A glycine, the only amino acid without a side chain, sits on a strand of the target, flanked in sequence by an isoleucine and a leucine. The target is archaeal ribonuclease P protein component 1, or possibly one domain of it, and its partner here is a helical minibinder of 84 residues.

Target sequence: MEGKCYKITKENVLAHELIGLKTSVIESTDPKRVGVKGIILDETQKTFIINSSGVKKIIPKKECVFEFDLNGEKVLIEGKKILKRSEERTKDYRG

Starting binder: GREREELLDALYEMLVEVREVHQNGNYSEKELEEFKRRMRERFNELAKRNSKMARFKKEFEEVINKELYYLILFLVRVIRAIRQ

Every structure and binding effect described here is inferred by computation, and none has been observed in an experiment.

The glycine is the target's G20. The binder's first helix lies across it and its neighbours I19 and L21, extending to the target's L41 and I39 in one direction and Y6 and I8 in the other. The binder's fourth helix meets the target's H16, E17, D42 and S86. Each round makes one or more replacements in the incumbent, the best binder so far, and compares the result with it.

## Round 1: position 70

The first entry, Y70E, is predicted to bind about as well as the incumbent. On helix 4, the tyrosine hydrogen-bonds to the target's Y6, whereas the glutamate bonds to the target's Y93. Neighbouring contacts shift too, with both gains and losses. One polar contact apparently substitutes for another, and the starting design remains the incumbent.

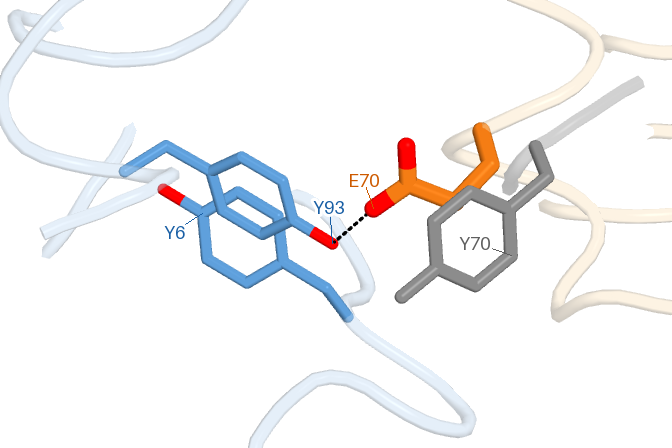
Y70E beside the target's Y6 and Y93, with the old side chain gray, the new one orange and target residues blue. Here and below, any dashes link polar atoms that lie close in one sampled model; some don't hold up in repeat predictions, and the text doesn't count them.

## Round 2: position 69

If Y69L is built into helix 4, the target is expected to find the binder a far looser partner. The tyrosine rests against the target's Y6 and H16 and hydrogen-bonds to H16. With leucine, no reliable complex emerges. A shorter side chain with no polar tip may be unable to serve this edge of the site, and the tyrosine stays.

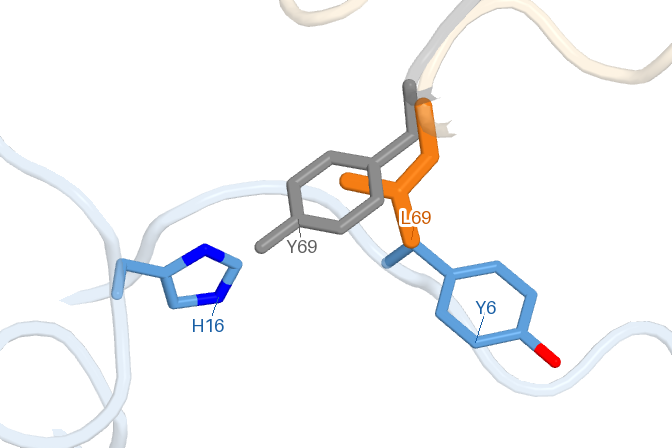
Y69L with the target's Y6 and H16.

## Round 3: position 15

The variant L15D gives a large loss in predicted affinity. This helix 1 leucine lies against the target's I19 and G20, and the aspartate variant cannot be placed with confidence. A glycine lets a nonpolar side chain approach the backbone closely. A carboxylate there would probably give up its water and receive little in return. The replacement is dropped.

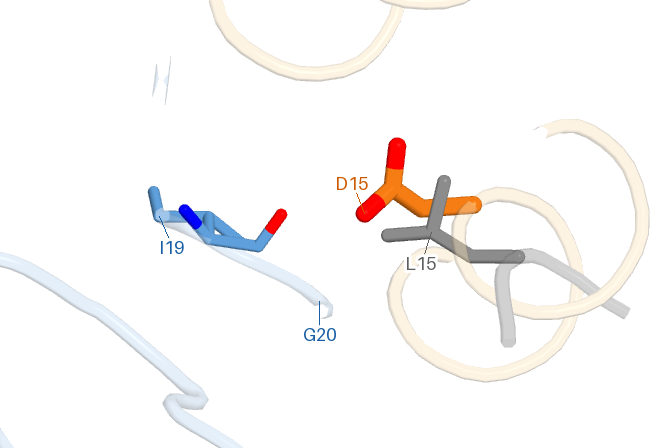
L15D with the target's I19 and G20.

## Round 4: positions 16 and 83

With V16I and R83T together, the binder is modelled as binding less well. V16, on helix 1, touches the target's I39. R83, on helix 4, forms a salt bridge with the target's D42 and a hydrogen bond to the backbone of L41. The variant's placement is uncertain. Added bulk at 16 or lost charge and reach at 83 could be responsible, and neither replacement is kept.

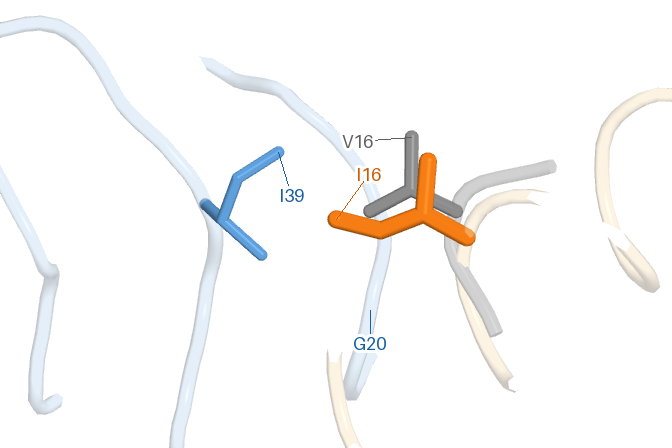
V16I with the target's G20 and I39.

## Round 5: positions 15 and 32

L15Y with L32I: a much worse binder, by prediction. L15 fits against the target's I19 and G20, while L32, on helix 2, has no lasting contact with the target. No dependable binding arrangement is found. Crowding by the tyrosine ring is plausible, but this pair cannot exclude an effect of I32 on the binder's fold. Both are discarded.

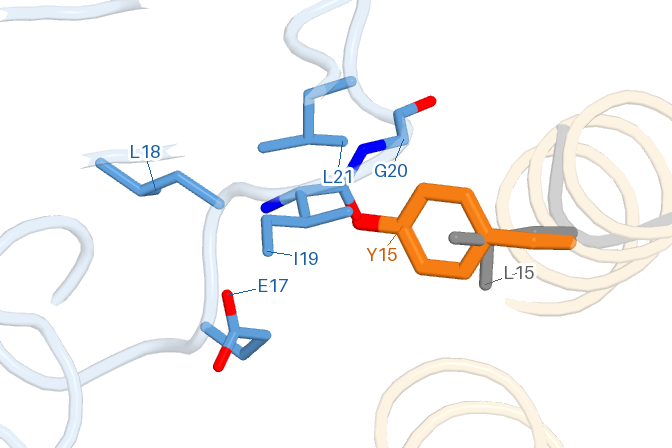
L15Y, laid onto the earlier design's pose, with the target's E17 through L21.

## Round 6: position 22

The entry H22N shows no real predicted change from the incumbent. The helix 1 histidine leans on the target's Y6, and the asparagine instead hydrogen-bonds to that residue's backbone. Elsewhere the binder gains contacts with the target's K7 and Y6 but loses those with K56 and I39. The exchange seems even, and the incumbent stands.

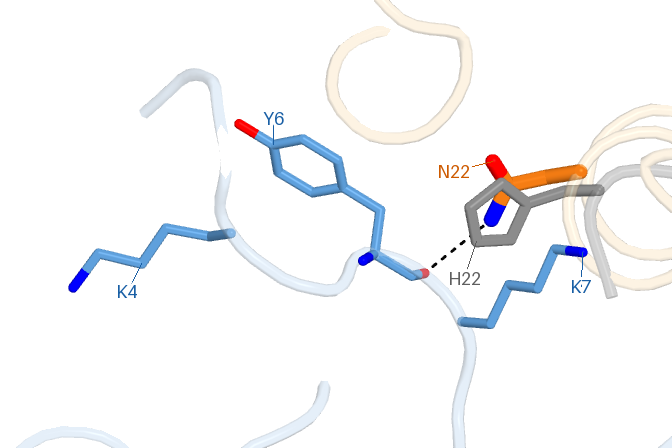
H22N with the target's K4, Y6 and K7.

## Round 7: position 12

Given Y12D, the target should find a looser partner, according to the calculation. The tyrosine, on helix 1, both lies against the target's L41 and hydrogen-bonds to its backbone. The aspartate variant has no trustworthy pose. Aspartate is probably too short and too polar to do both jobs, so Y12 is retained.

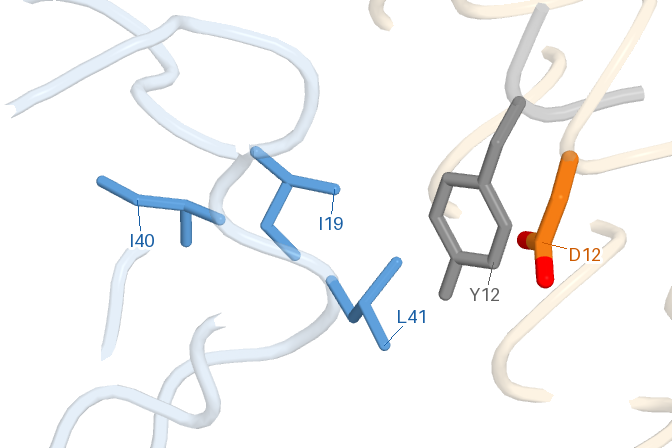
Y12D with the target's I19, I40 and L41.

## Round 8: positions 22 and 83

The variant H22G with R83G leads to a loss of predicted affinity. Glycine removes the side chains that meet the target's Y6 and D42, and the binder's position becomes uncertain. Glycine also tends to destabilize helices. The cost cannot be divided between the two replacements, and neither goes forward.

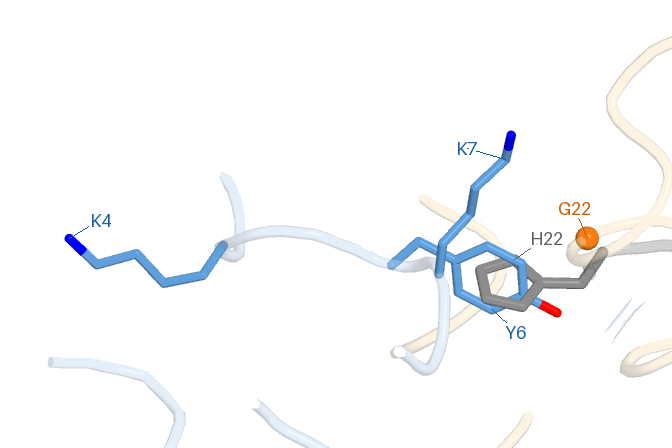
H22G with the target's K4, Y6 and K7.

## Round 9: position 19

As for R19Q, the prediction is that it binds the target better. At this helix 1 position, glutamine does what arginine did: it hydrogen-bonds to the backbone of the target's E17 and I19 and lies over G20 and L21. Elsewhere, the binder's I72 gains contact with the target's E17, its R80 exchanges a salt bridge to E17 for one to E87, and links to the target's K56 and I8 are lost.

The unchanged local contacts do not explain the gain. Possibly a compact, neutral amide satisfies the backbone without confining a charge in nonpolar surroundings. R19Q enters the incumbent.

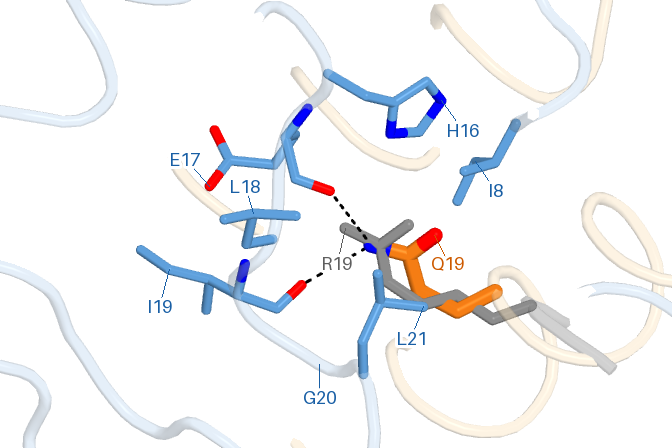
R19Q with the target's I8 and H16 through L21.

## Round 10: positions 12 and 80

Y12W with R80Y: a far worse binder in the computed comparison. Tryptophan lacks the hydroxyl with which Y12 can bond to the backbone of the target's L41. R80, on helix 4, forms salt bridges with the target's D42 and E87 and a hydrogen bond to S86, and tyrosine brings no charge to this acidic patch. No convincing complex results. Either replacement could be the cause, and both are dropped.

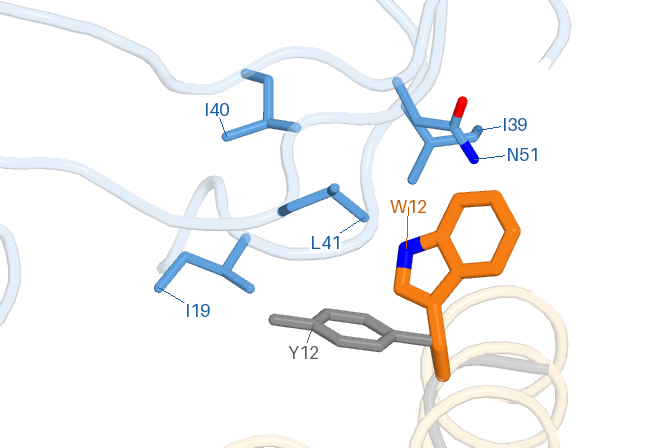
Y12W, laid onto the earlier design's pose, with the target's I19, I39, I40, L41 and N51.

## Round 11: positions 23 and 80

The entry Q23E with R80P is a large predicted regression from the incumbent. Q23, on helix 1, now rests on the target's L21 and L70, an unpromising setting for a charge. Proline at 80 cannot form the arginine's salt bridges and may distort helix 4. The variant has no reliable pose and is set aside, with the two effects unresolved.

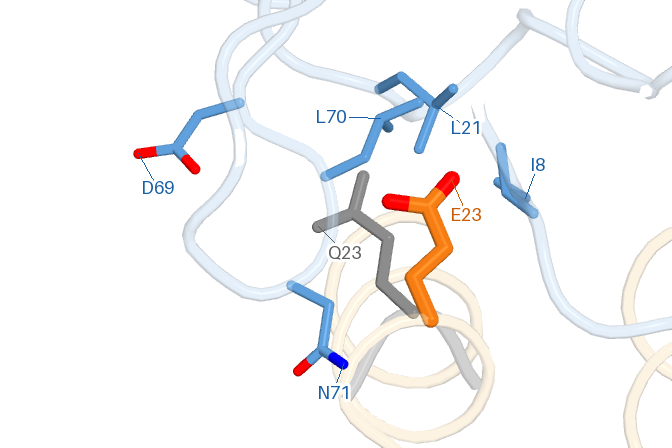
Q23E, laid onto the earlier design's pose, with the target's I8, L21, D69, L70 and N71.

## Round 12: position 25

If G25E is introduced, the target is predicted to find an essentially unchanged partner. This loop glycine hydrogen-bonds through its backbone to the target's K7, and the glutamate makes a salt bridge with the same lysine. An ion pair at the rim probably gains little over contact with water. G25 stays.

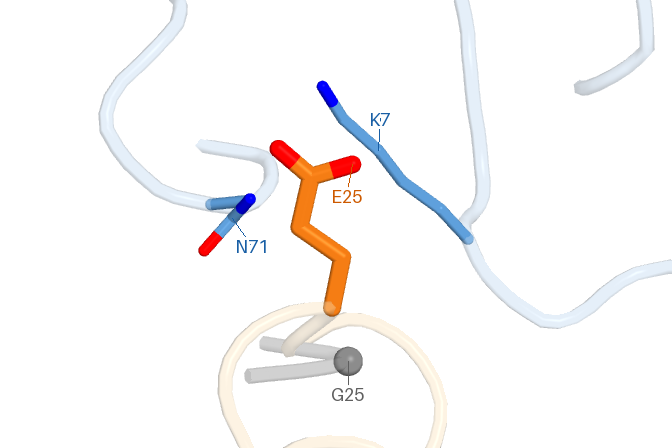
G25E with the target's K7 and N71.

## Round 13: position 69

The variant Y69K comes out level in predicted affinity. In the incumbent, the tyrosine touches the target's Y6, H16 and Y93 and bonds to the backbone of E17. Lysine lies along the target's Y93 and bonds to its backbone, and the binder's H22 and L73 also engage Y93. Set beside the leucine of round 2, this suggests that reach and a hydrogen-bonding tip matter more than a ring. The incumbent is unchanged.

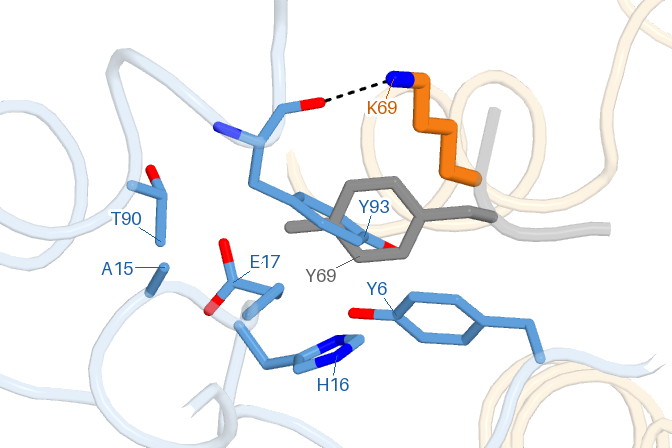
Y69K with the target's Y6, A15, H16, E17, T90 and Y93.

## Round 14: position 23

With Q23I, the binder is expected to hold the target more tightly. The glutamine touches the target's L21 and L70. Isoleucine keeps both and adds I8 and N71. A branched hydrocarbon plausibly suits this mostly nonpolar cluster better than an amide does. Q23I joins R19Q in the incumbent.

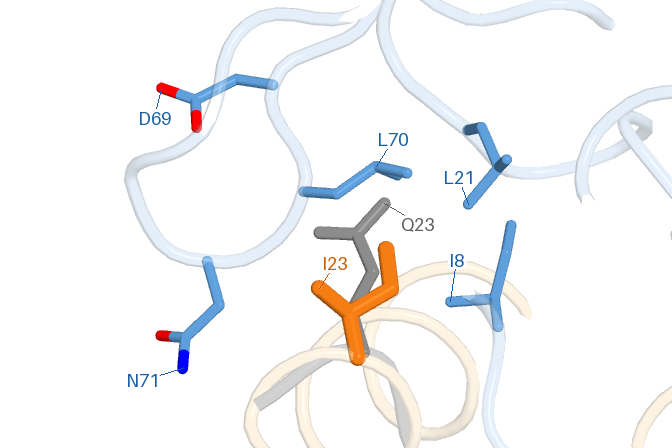
Q23I with the target's I8, L21, D69, L70 and N71.

## Round 15: position 15

L15Y alone: a much weaker binder, as modelled. The leucine sits on the target's I19 and G20, and with tyrosine no confident placement is found. This replacement could therefore account for round 5 without help from L32I. Together with L15D, it suggests a snug nonpolar space that accepts neither a charge nor a large ring. L15 is retained.

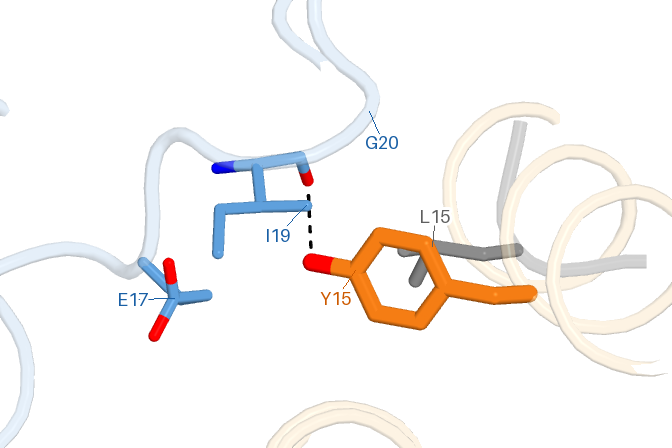
L15Y with the target's E17, I19 and G20.

## Round 16: position 73

The entry L73D is a predicted step down from the incumbent. On helix 4, the leucine lies against the target's E17. Aspartate loses that contact and forms a salt bridge with the target's R94. The new ion pair apparently fails to repay the lost packing and the placing of an acid near E17. The replacement is not kept.

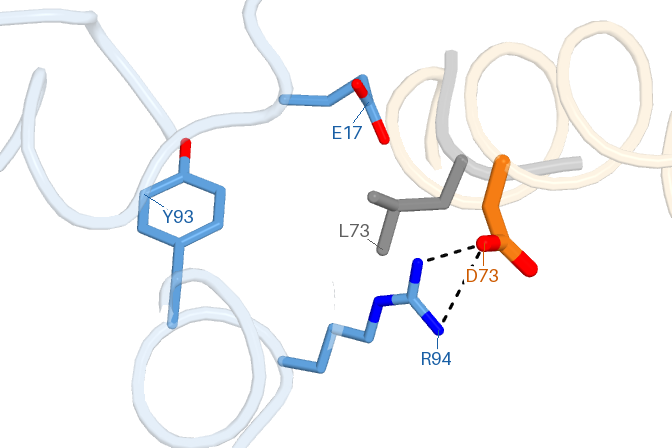
L73D with the target's E17, Y93 and R94.

## Round 17: position 73

If L73F is made, the target is expected to bind the design about as before. Phenylalanine keeps the leucine's contact with the target's E17 and extends to T90 and R94. The position seems to prefer a nonpolar side chain without rewarding extra bulk, and leucine remains.

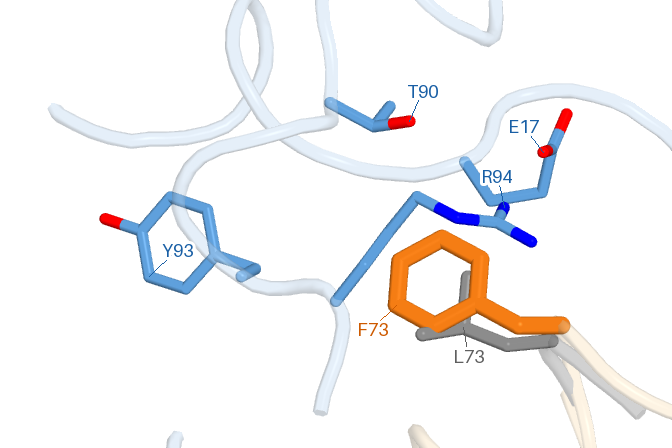
L73F with the target's E17, T90, Y93 and R94.

## Round 18: positions 22 and 69

The variant H22Q with Y69K brings a gain in predicted affinity. H22 bonds to the backbone of the target's Y6 and touches K7. Q22 instead lies against the target's Y6 and I8, with a backbone-to-backbone hydrogen bond to I8. At 69, tyrosine's contacts with the target's H16 and Y93 give way to a lysine that rests on Y93 and bonds to its backbone. The binder's L73 moves from the target's E17 to Y93, while its I23 and N24 lose contacts with I8 and N71, respectively.

Y69K was neutral on an earlier incumbent, but H22Q has not been tried alone, so the gain belongs to the pair. Both are carried forward.

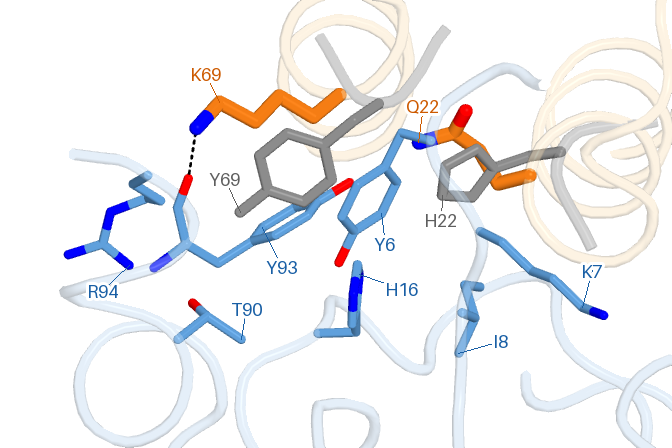
H22Q and Y69K with the target's Y6, K7, I8, H16, T90, Y93 and R94.

## Round 19: positions 16 and 69

With V16D and K69R, the calculation has the binder holding the target far less well. V16 fits against the target's G20 and I39, whereas aspartate only grazes G20. Arginine reproduces the lysine's contacts with the target's Y93. The contacts point to a charge in the nonpolar centre as the likelier cause, though neither replacement is tested alone. The incumbent stands.

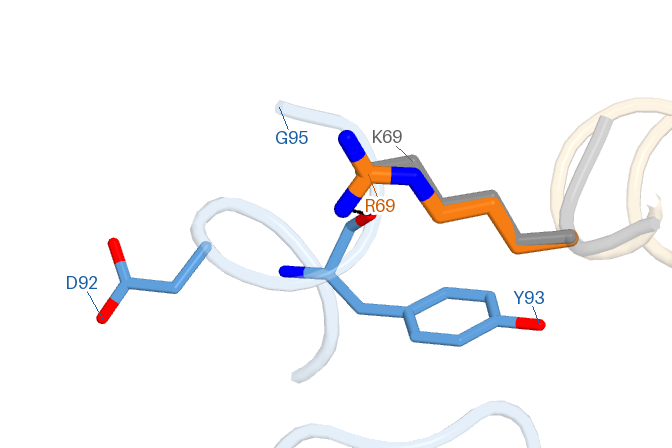
K69R with the target's D92, Y93 and G95.

## What the target favors

The best design is that of round 18, carrying R19Q, H22Q, Q23I and Y69K. It is predicted to bind far better than the starting design, with a confidently modelled interface.

Final binder: GREREELLDALYEMLVEVQEVQINGNYSEKELEEFKRRMRERFNELAKRNSKMARFKKEFEEVINKELKYLILFLVRVIRAIRQ

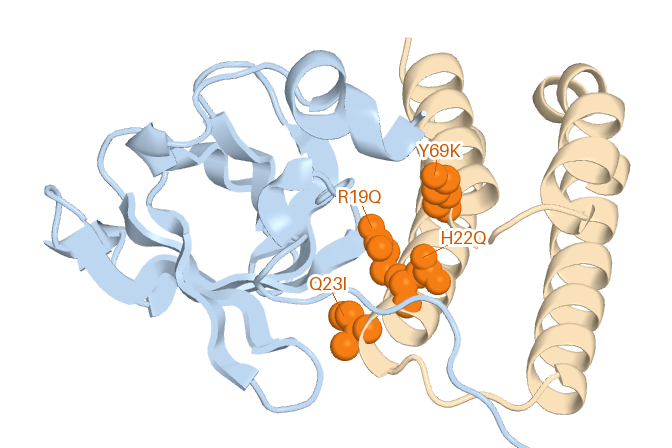
The final complex, with the target pale blue, the binder pale orange and the side chains that differ from the start as orange spheres.

On helix 1, the predictions favor modest nonpolar side chains over the target's I19, G20 and I39: leucine at 15 and, on less direct evidence, valine at 16. Tyrosine at 12 supplies both packing and a backbone hydrogen bond at the target's L41. Position 19 favors a neutral amide bonded to the target's backbone, and 23 a branched hydrocarbon against the target's L21 and L70. Glutamine at 22 is favored in company with lysine at 69.

On helix 4, position 69 appears to need a long side chain with a hydrogen-bonding tip. Nonpolar residues at 72, 73 and 76 cover the target's E17, I19, Y93 and R94. Arginines at 80 and 83 complement the acidic patch of the target's D42 and E87, although they are only ever replaced alongside other residues.

The predictions disfavor aspartate at 12, 15 and 73, tyrosine at 15 and leucine at 69. Paired replacements also urge caution with an acid at 16 or 23, and with glycine or proline in the contacting helices. A new salt bridge brings no predicted gain at either 25 or 73. Above all, the predictions favor a close nonpolar fit around the target's G20, with hydrogen bonds to the neighbouring backbone.